# Mutating an antibody Fv against a DUF3861 family protein

The target is a DUF3861 family protein from Flavobacteriales.

Target sequence: MGKKSNKYKLSLELIELIRPDNSEYLPIVIEFDNHDNIFKIIERMKKRNRFKTEQQSVEFAIGLKLFSEVMLKNKDNPLFE

Starting heavy chain (HC) and light chain (LC), each numbered sequentially: VH: EVQLEQSGAELMKPGASVKISCKATGYDDTSSPMEWIKQRPGHSLEWIGEIIPLVSAIYYNEKVKGKVTFTADASSNTAYMQLSSLTSEDSAVYYCAREEVDNYYWGQGTTLTVSS VL: DIELTQSPATLSVTPGDSVSLSCRASQSVDDWLHWYQQKSHESPRLLIKYATTRSSGIPSRFSGSGSGTDFTLSINSVETEDFGVYFCQQTGSLPITFGGGTKLDIK

Here is the predicted structure of the unmutated complex.
């Protein structure tokens, strides 16, 4: 029972805005758990080769796992009806 | 513990259509692909294709082009495979399987018999 | 499509023997090769994932080796419960494909 989840770090950093403003946006760094080996899922998605670019496969895989884990941990949240 | 429960055996006439269901219980991560596999006696296992229920992302084996349609109901964690224009070559055991990185779960199989 | 060629087609052994089953891919699948056992009238059971990693609950007498195009499933000291068909599966390229199987008969 003790073994639960893989641990990950993800950072998001703004490179350029379409409409620049006077605000400064610090990088967002999150640490999160996921029950899957996301790197293997990324490789699987690349091998499926269903997107125009490999980068889109990576983006899709990461987004899918982030979304699904939040949904799984929050099943009774009305947002996920 | 994930379990995949398939609908029961089907006896069909040529030219008909049939819909086989696969319900997942014990784990509701609908971001994992649901795979469909055909097994005929004396033949290799044949991958039919997959669906990711959460987003309805579907991939068909080219060999089943026009024969098979996948659907899914993420809210009930159930995937469906419809076979159309049945022939005797469609007689087989059909499995659903859930592909996960660390695990691969198989349903009990659904026997389809197509006879005149 | 990537063809998986398994050999031998049939293998008859006495309990206690050690055996090796071969699976060859027509082109590289890296380590995206998996081994299954299927007994009569049952669904397949995953034994080895990613060429070398035993699936949960699989006895240590089963082991896998290889990468790329040449893969081996080894069973050390076969038991009577091990008879059945063994097949390999690749998931490294679509379409997903399976080997033709090796039938393990226990004498």
């Amino acid at each position: 029972m003790g073994k639960k989840s893989n641990k990950y770090k993800l950072s998001l950093e703004l490179i350029e805005l379409i409409r620049p403003d006077n605000s400064e946006y610090l990088p967002i760094v999150i640490e999160f758990d996921n029950h899957d080996n996301i790197f293997k899922i990324i490789e699987r998605m690349k091998k499926r080769n269903r997107f125009k670019t490999e980068q889109q496969s990576v983006e899709f895989a990461i987004g899918l796992k982030l979304f699904s884990e939040v949904m799984l941990k929050n099943k009774d949240n009305p947002l996920f009806e | 513990e994930v379990q995949l429960e398939q609908s029961g055996a089907e006896l069909m006439k040529p030219g008909a259509s049939v819909k086989i269901s696969c319900k997942a219980t014990g784990y509701d991560d609908t971001s994992s692909p649901m795979e469909w596999i055909k097994q005929r006696p004396g033949h290799s296992l044949e991958w039919i294709g997959e669906i990711i229920p959460l987003v309805s992302a579907i991939y068909y084996n080219e060999k089943v082009k026009g024969k098979v349609t996948f659907t899914a109901d993420a809210s009930s964690n159930t995937a469906y495979m419809q076979l159309s224009s049945l022939t005797s070559e469609d007689s087989a055991v059909y499995y659903c399987a859930r592909e996960e990185v660390d695990n691969y779960y198989w349903g009990q199989g659904t026997t389809l018999t197509v006879s005149s | 499509d990537i063809e998986l060629t398994q050999s031998p087609a049939t293998l008859s052994v006495t309990p206690g023997d050690s055996v090796s089953l071969s699976c060859r891919a027509s082109q590289s699948v890296d380590d995206w090769l998996h081994w299954y056992q299927q007994k009569s009238h049952e669904s397949p059971r995953l034994l080895i994932k990613y060429a070398t990693t035993r699936s949960s609950g699989i006895p240590s007498r089963f082991s896998g080796s290889g990468s790329g195009t040449d893969f081996t499933l080894s069973i050390n000291s076969v038991e009577t419960e091990d008879f059945g068909v063994y097949f390999c599966q690749q998931t490294g390229s679509l379409p997903i494909t399976f080997g033709g199987g090796t039938k393990l008969d226990i004498k």

All structures and binding effects here are computed, and only experiments could confirm them.

## Loops along the target's helices

What does HC T30N do? The predicted effect is neutral, so the starting design remains the running best. In CDR-H1, T30 only grazes target M71, and asparagine finds no lasting contact. HC E50 stops resting against target R48, at no evident cost.

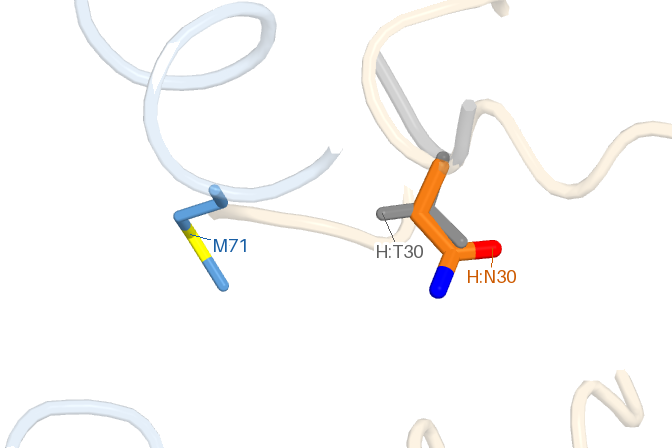
HC T30N near target M71, with the old side chain gray, the new one orange and the target blue. These views use one predicted model apiece and draw its polar contacts as dashes; a bond that most other predictions lack is treated as absent in the text.

How does LC L94K fare? The modelled interaction gets much weaker, and the mutation is dropped. The CDR-L3 leucine lies against target R48, whereas the lysine variant cannot be placed reliably on the target. Repulsion between lysine and arginine is a plausible cause.

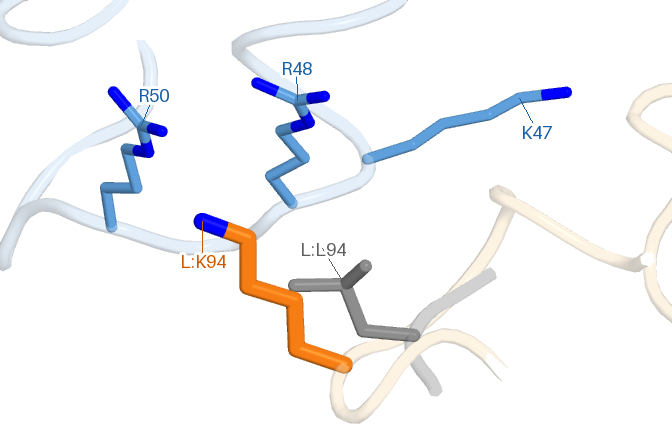
LC L94K with target K47, R48 and R50.

What follows from HC E99V + LC G92Y? The predicted effect is negative, and neither is kept. In CDR-H3, E99 forms salt bridges with target R44 and R48 and a backbone hydrogen bond to R44; valine merely brushes R44. The CDR-L3 tyrosine leans on target K47, which glycine hardly reaches, but the salt bridges from LC D30 to K47 and HC E35 to R48 disappear. Lost charge pairing probably outweighs the added packing.

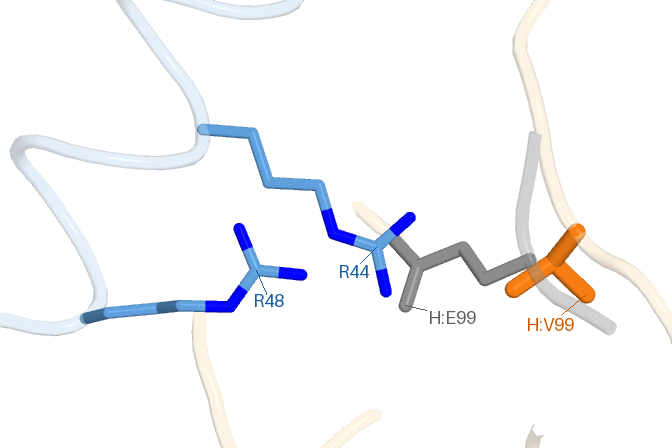
HC E99V with target R44 and R48.

Does HC L54I + HC Y59W make a difference? Predicted binding is essentially unchanged, and the running best stays. In CDR-H2, isoleucine covers target F67, S68 and M71 just as leucine does, and tryptophan takes over tyrosine's contact with target R50. Both sites seem to accept a similar side chain.

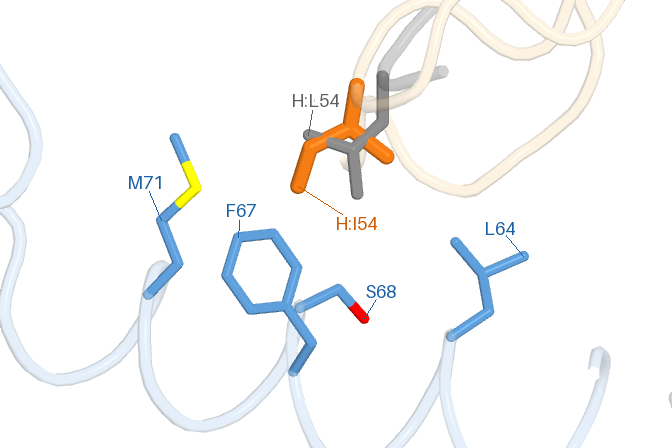
HC L54I with target L64, F67, S68 and M71.

What happens with HC D29N + LC W32E? This variant is expected to be a much weaker binder and is set aside. HC D29 hydrogen-bonds to target H35 and pairs with target K65, while LC W32, in CDR-L1, spreads across target E43, R44 and K47. With that charge and that aromatic surface gone, no dependable binding arrangement emerges. Either loss could be responsible.

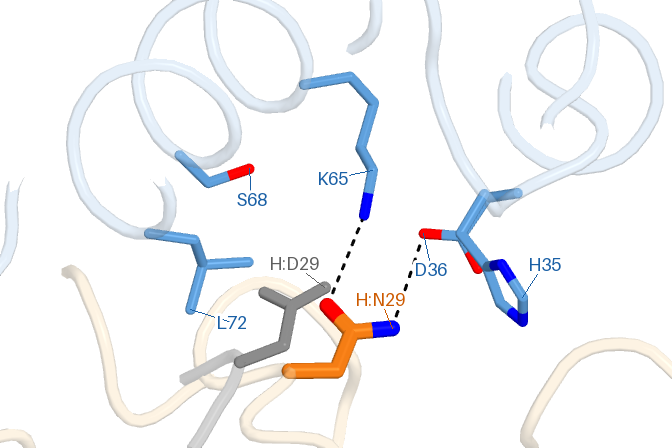
HC D29N with target H35, D36, K65, S68 and L72.

How does HC S32A + HC S56N compare? The predicted effect is positive, and both mutations enter the running best. Neither position, in CDR-H1 and CDR-H2 respectively, holds a steady target contact before or after. Elsewhere, LC T91 gains a backbone hydrogen bond to target R48, while HC E35 loses its salt bridge there. HC E100 leaves the like-charged target D36, but LC D31 approaches target E43. These mixed shifts do not explain the gain.

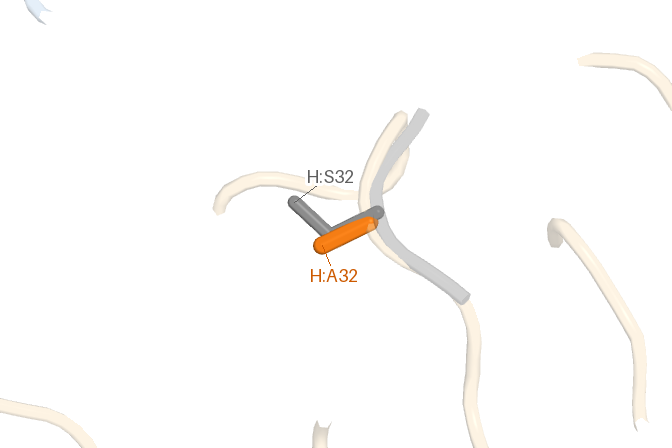
HC S32A, with no target residue near enough to be drawn.

What comes of HC V55P + LC T91S? The modelled interaction gets far weaker, so both are discarded. In the running best, V55 of CDR-H2 sits against target L64, and T91 of CDR-L3 makes its backbone hydrogen bond to target R48. The variant's placement is too uncertain to read contacts from. Proline may distort CDR-H2, although its effect is not isolated.

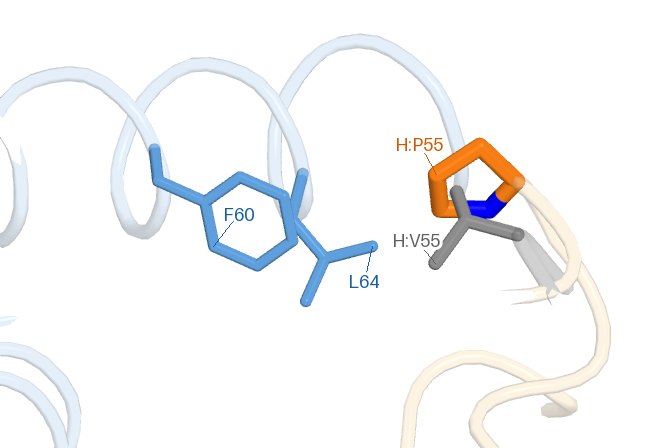
HC V55P with target F60 and L64.

## Contacts near the target's R50 and H35 loops

What is the effect of LC L94S? The variant is expected to be a stronger binder and becomes the running best. Leucine at this stage touches target R48 and R50; serine keeps the R48 contact and hydrogen-bonds to R50. A small hydroxyl group plausibly suits this polar spot. Other shifts may contribute: HC E35 regains its salt bridge to target R48, HC I52 meets target L64, and HC E99 trades its salt bridge with target R44 for a backbone hydrogen bond.

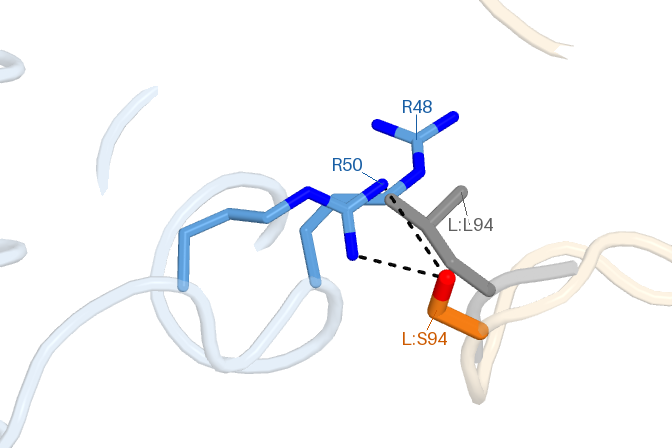
LC L94S with target R48 and R50.

Where does HC V101K lead? The predicted effect is negative, so valine stays. This CDR-H3 residue nestles against target K40 and I41, whereas lysine leaves them for target H35. HC E99 also switches its salt bridge from target R48 to R44. A compact nonpolar side chain probably fits beside target K40 better than another positive charge.

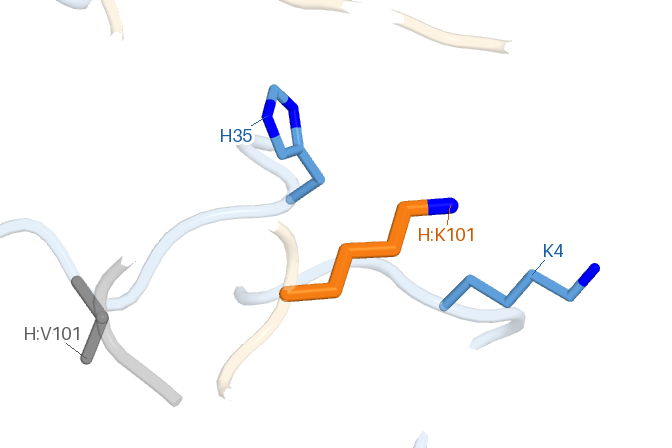
HC V101K with target K4 and H35, the old binder laid onto the new pose.

And HC D29E? The modelled interaction gets much weaker, and aspartate is retained. Glutamate preserves the salt bridge to target K65 but gives up the hydrogen bond and packing with target H35. It bonds to target S68 instead and lies near the acidic target E69 as well as D36. Since the charge is unchanged, side-chain length appears to matter here.

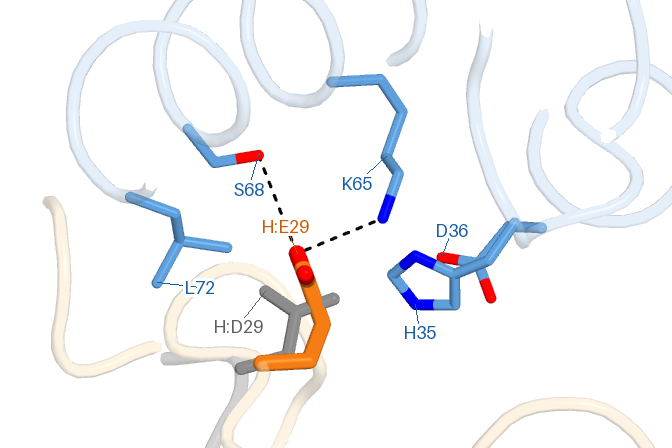
HC D29E with target H35, D36, K65, S68 and L72.

## CDR-L3 and its neighbours at the basic patch

How does LC S94T turn out? It is expected to give a weaker binder and is not kept. Threonine still touches target R48 but lacks serine's hydrogen bond to target R50, perhaps because its methyl group turns the hydroxyl away. A new salt bridge between HC D28 and target K75 does not compensate.

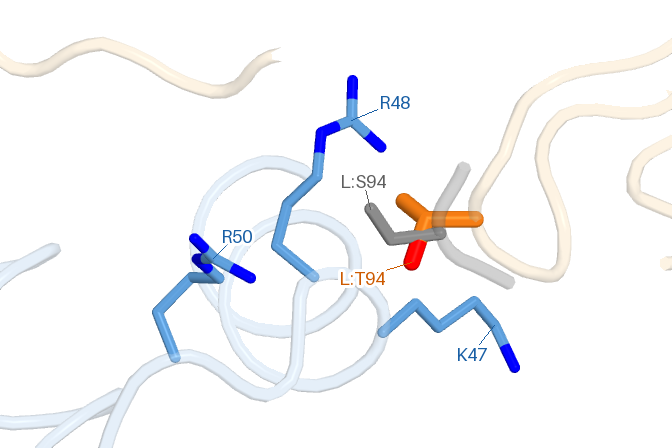
LC S94T with target K47, R48 and R50.

What about LC S94K? The predicted effect is strongly negative, and serine remains. Its contacts with target R48 and R50 give way to a complex that cannot be modelled with confidence. This echoes LC L94K and supports the idea that these arginines repel a positive side chain.

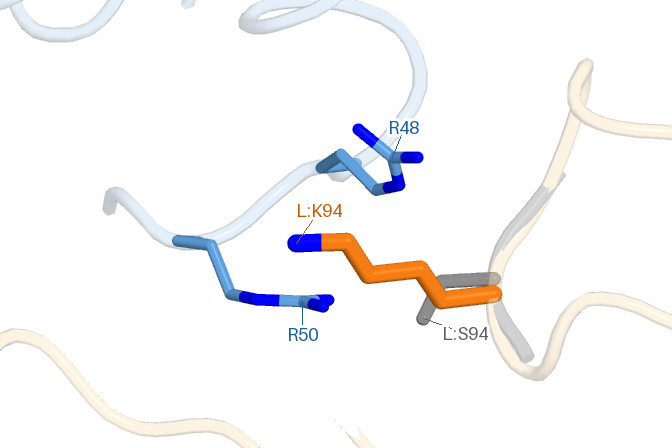
LC S94K with target R48 and R50, the variant laid onto the earlier design's pose.

What does LC S94P + LC I96V change? The modelled interaction gets weaker, leaving the running best as it is. Proline lies against target K47 and R48 but has no hydroxyl to offer R50. Valine, like isoleucine, only skims target R48, and HC E35 loses its salt bridge there. The missing R50 hydrogen bond fits the threonine result, though either mutation may contribute.

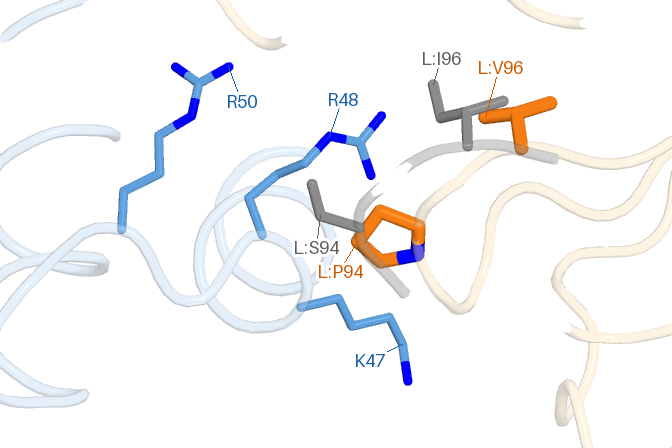
LC S94P + LC I96V with target K47, R48 and R50.

How does HC E100D + LC S94K perform? It is expected to be a far weaker binder, and both mutations are dropped. E100 of CDR-H3 has only a glancing contact with target R44, while LC S94 engages target R48 and R50. The variant has no trustworthy docked structure. Lysine alone does comparable damage, so this says little about the aspartate.

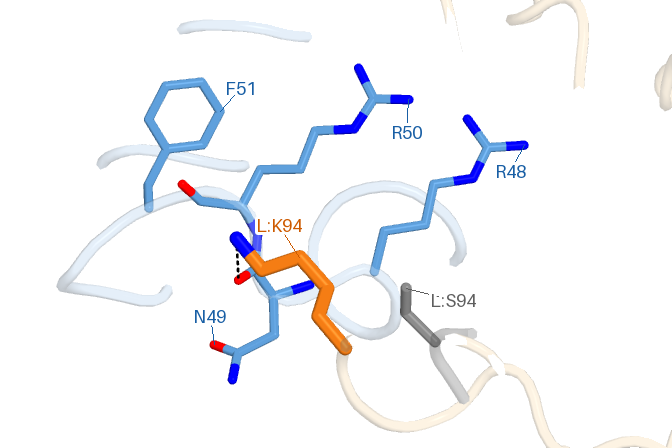
LC S94K with target R48, N49, R50 and F51.

What results from HC S31Q + LC T91E? The predicted effect is negative, and neither is carried forward. In CDR-H1, serine touches target L64 and hydrogen-bonds to K65; glutamine rests on target S68 instead, and HC D29 loses its salt bridge to K65. LC T91 scarcely reaches target K47, whereas glutamate pairs with target R44 and R48. The disruption around K65 may outweigh those gains.

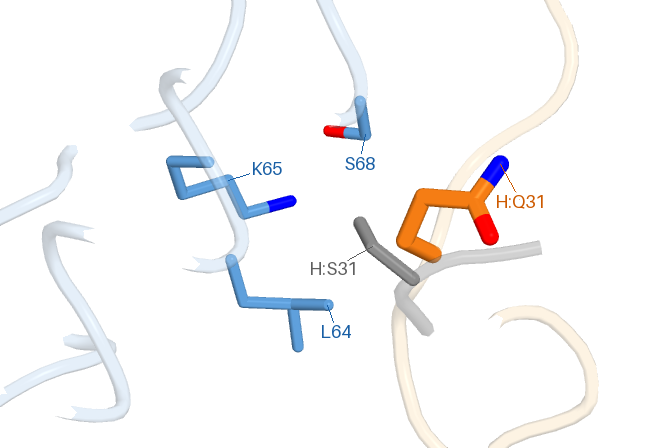
HC S31Q with target L64, K65 and S68.

What happens with LC S93G + LC I96L? The modelled interaction gets stronger, and the pair joins the running best. Glycine, like serine, only brushes target K47. Leucine settles against target R48, which isoleucine hardly reaches, and HC E50 also closes against that arginine. Snugger packing is a likely reason, but added loop flexibility from glycine could share the credit.

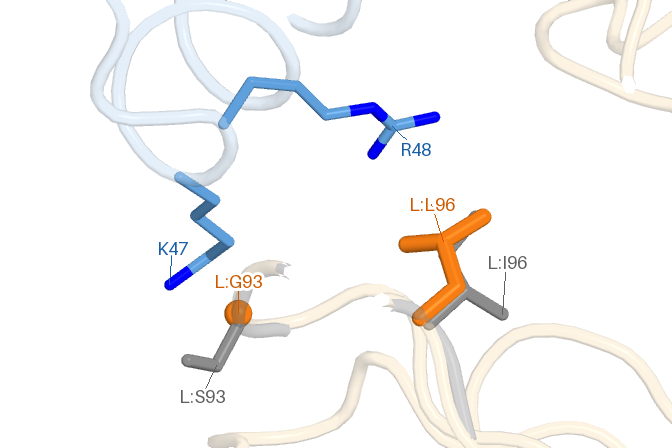
LC S93G + LC I96L with target K47 and R48.

How does HC Y59E + LC S94D fare? The predicted effect is strongly negative, so the running best holds. Glutamate keeps tyrosine's contact with target R50 and forms salt bridges with R48 and R50. Aspartate pairs with target R48 but loses serine's packing and its R50 hydrogen bond. Meanwhile, HC E35 switches from target R48 to R44, and HC P33 loses contact with R44. Crowding acids together and stripping them of water may cost more than the new salt bridges return.

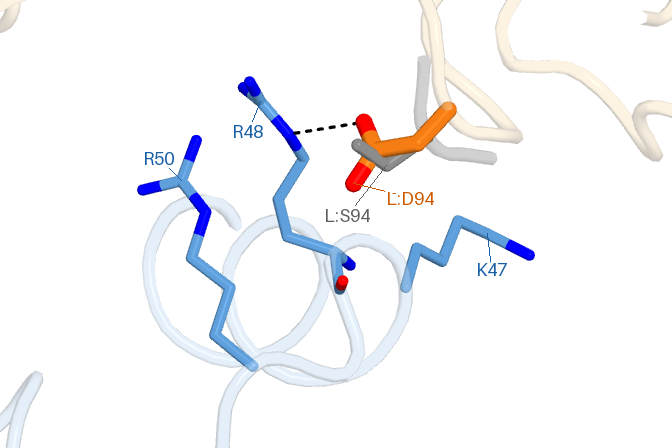
LC S94D with target K47, R48 and R50.

## The whole interface

The best design overall carries HC S32A + HC S56N + LC S93G + LC L94S + LC I96L. It is expected to be a much stronger binder than the start, and its interface is predicted with confidence.

Final sequences: VH: EVQLEQSGAELMKPGASVKISCKATGYDDTSAPMEWIKQRPGHSLEWIGEIIPLVNAIYYNEKVKGKVTFTADASSNTAYMQLSSLTSEDSAVYYCAREEVDNYYWGQGTTLTVSS VL: DIELTQSPATLSVTPGDSVSLSCRASQSVDDWLHWYQQKSHESPRLLIKYATTRSSGIPSRFSGSGSGTDFTLSINSVETEDFGVYFCQQTGGSPLTFGGGTKLDIK

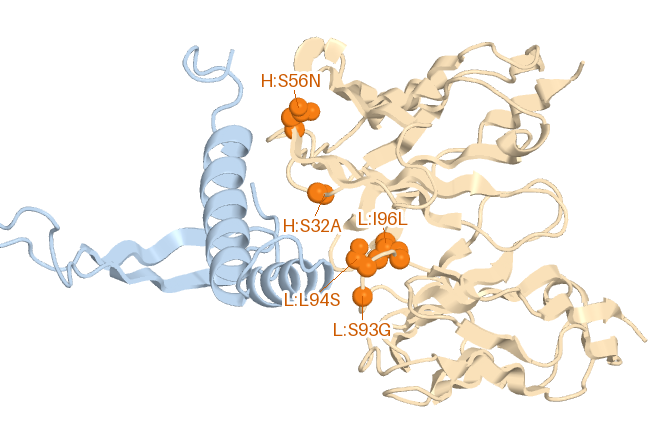
The final complex, with the target pale blue, the binder pale orange and side chains that differ from the start as orange spheres.

At the target's basic patch, the predictions favor a mixture of acids and close packing. HC E35, E50 and E99 pair with target R48, and LC D30 with target K47. The aromatic LC W32 lies over target E43, R44 and K47, and HC Y59 against target R50. Serine is the preferred residue among those tried at LC 94, and leucine at LC 96 does well alongside glycine at LC 93.

Elsewhere, they favor a short acid at HC 29 between target H35 and K65, with HC Y27 also on H35, and probably a small polar residue at HC 31. Aliphatic side chains at HC 52, 54 and 55 cover target L64, F67 and M71, and valine at HC 101 meets target K40 and I41. HC A32 and N56 are favored as a pair despite making no steady contact.

The predictions argue against lysine at LC 94 or HC 101 and against a longer acid at HC 29. Paired mutations also suggest caution about removing HC E99 or LC W32, placing proline at HC 55, or adding more acids around the target's arginines simply to gain salt bridges.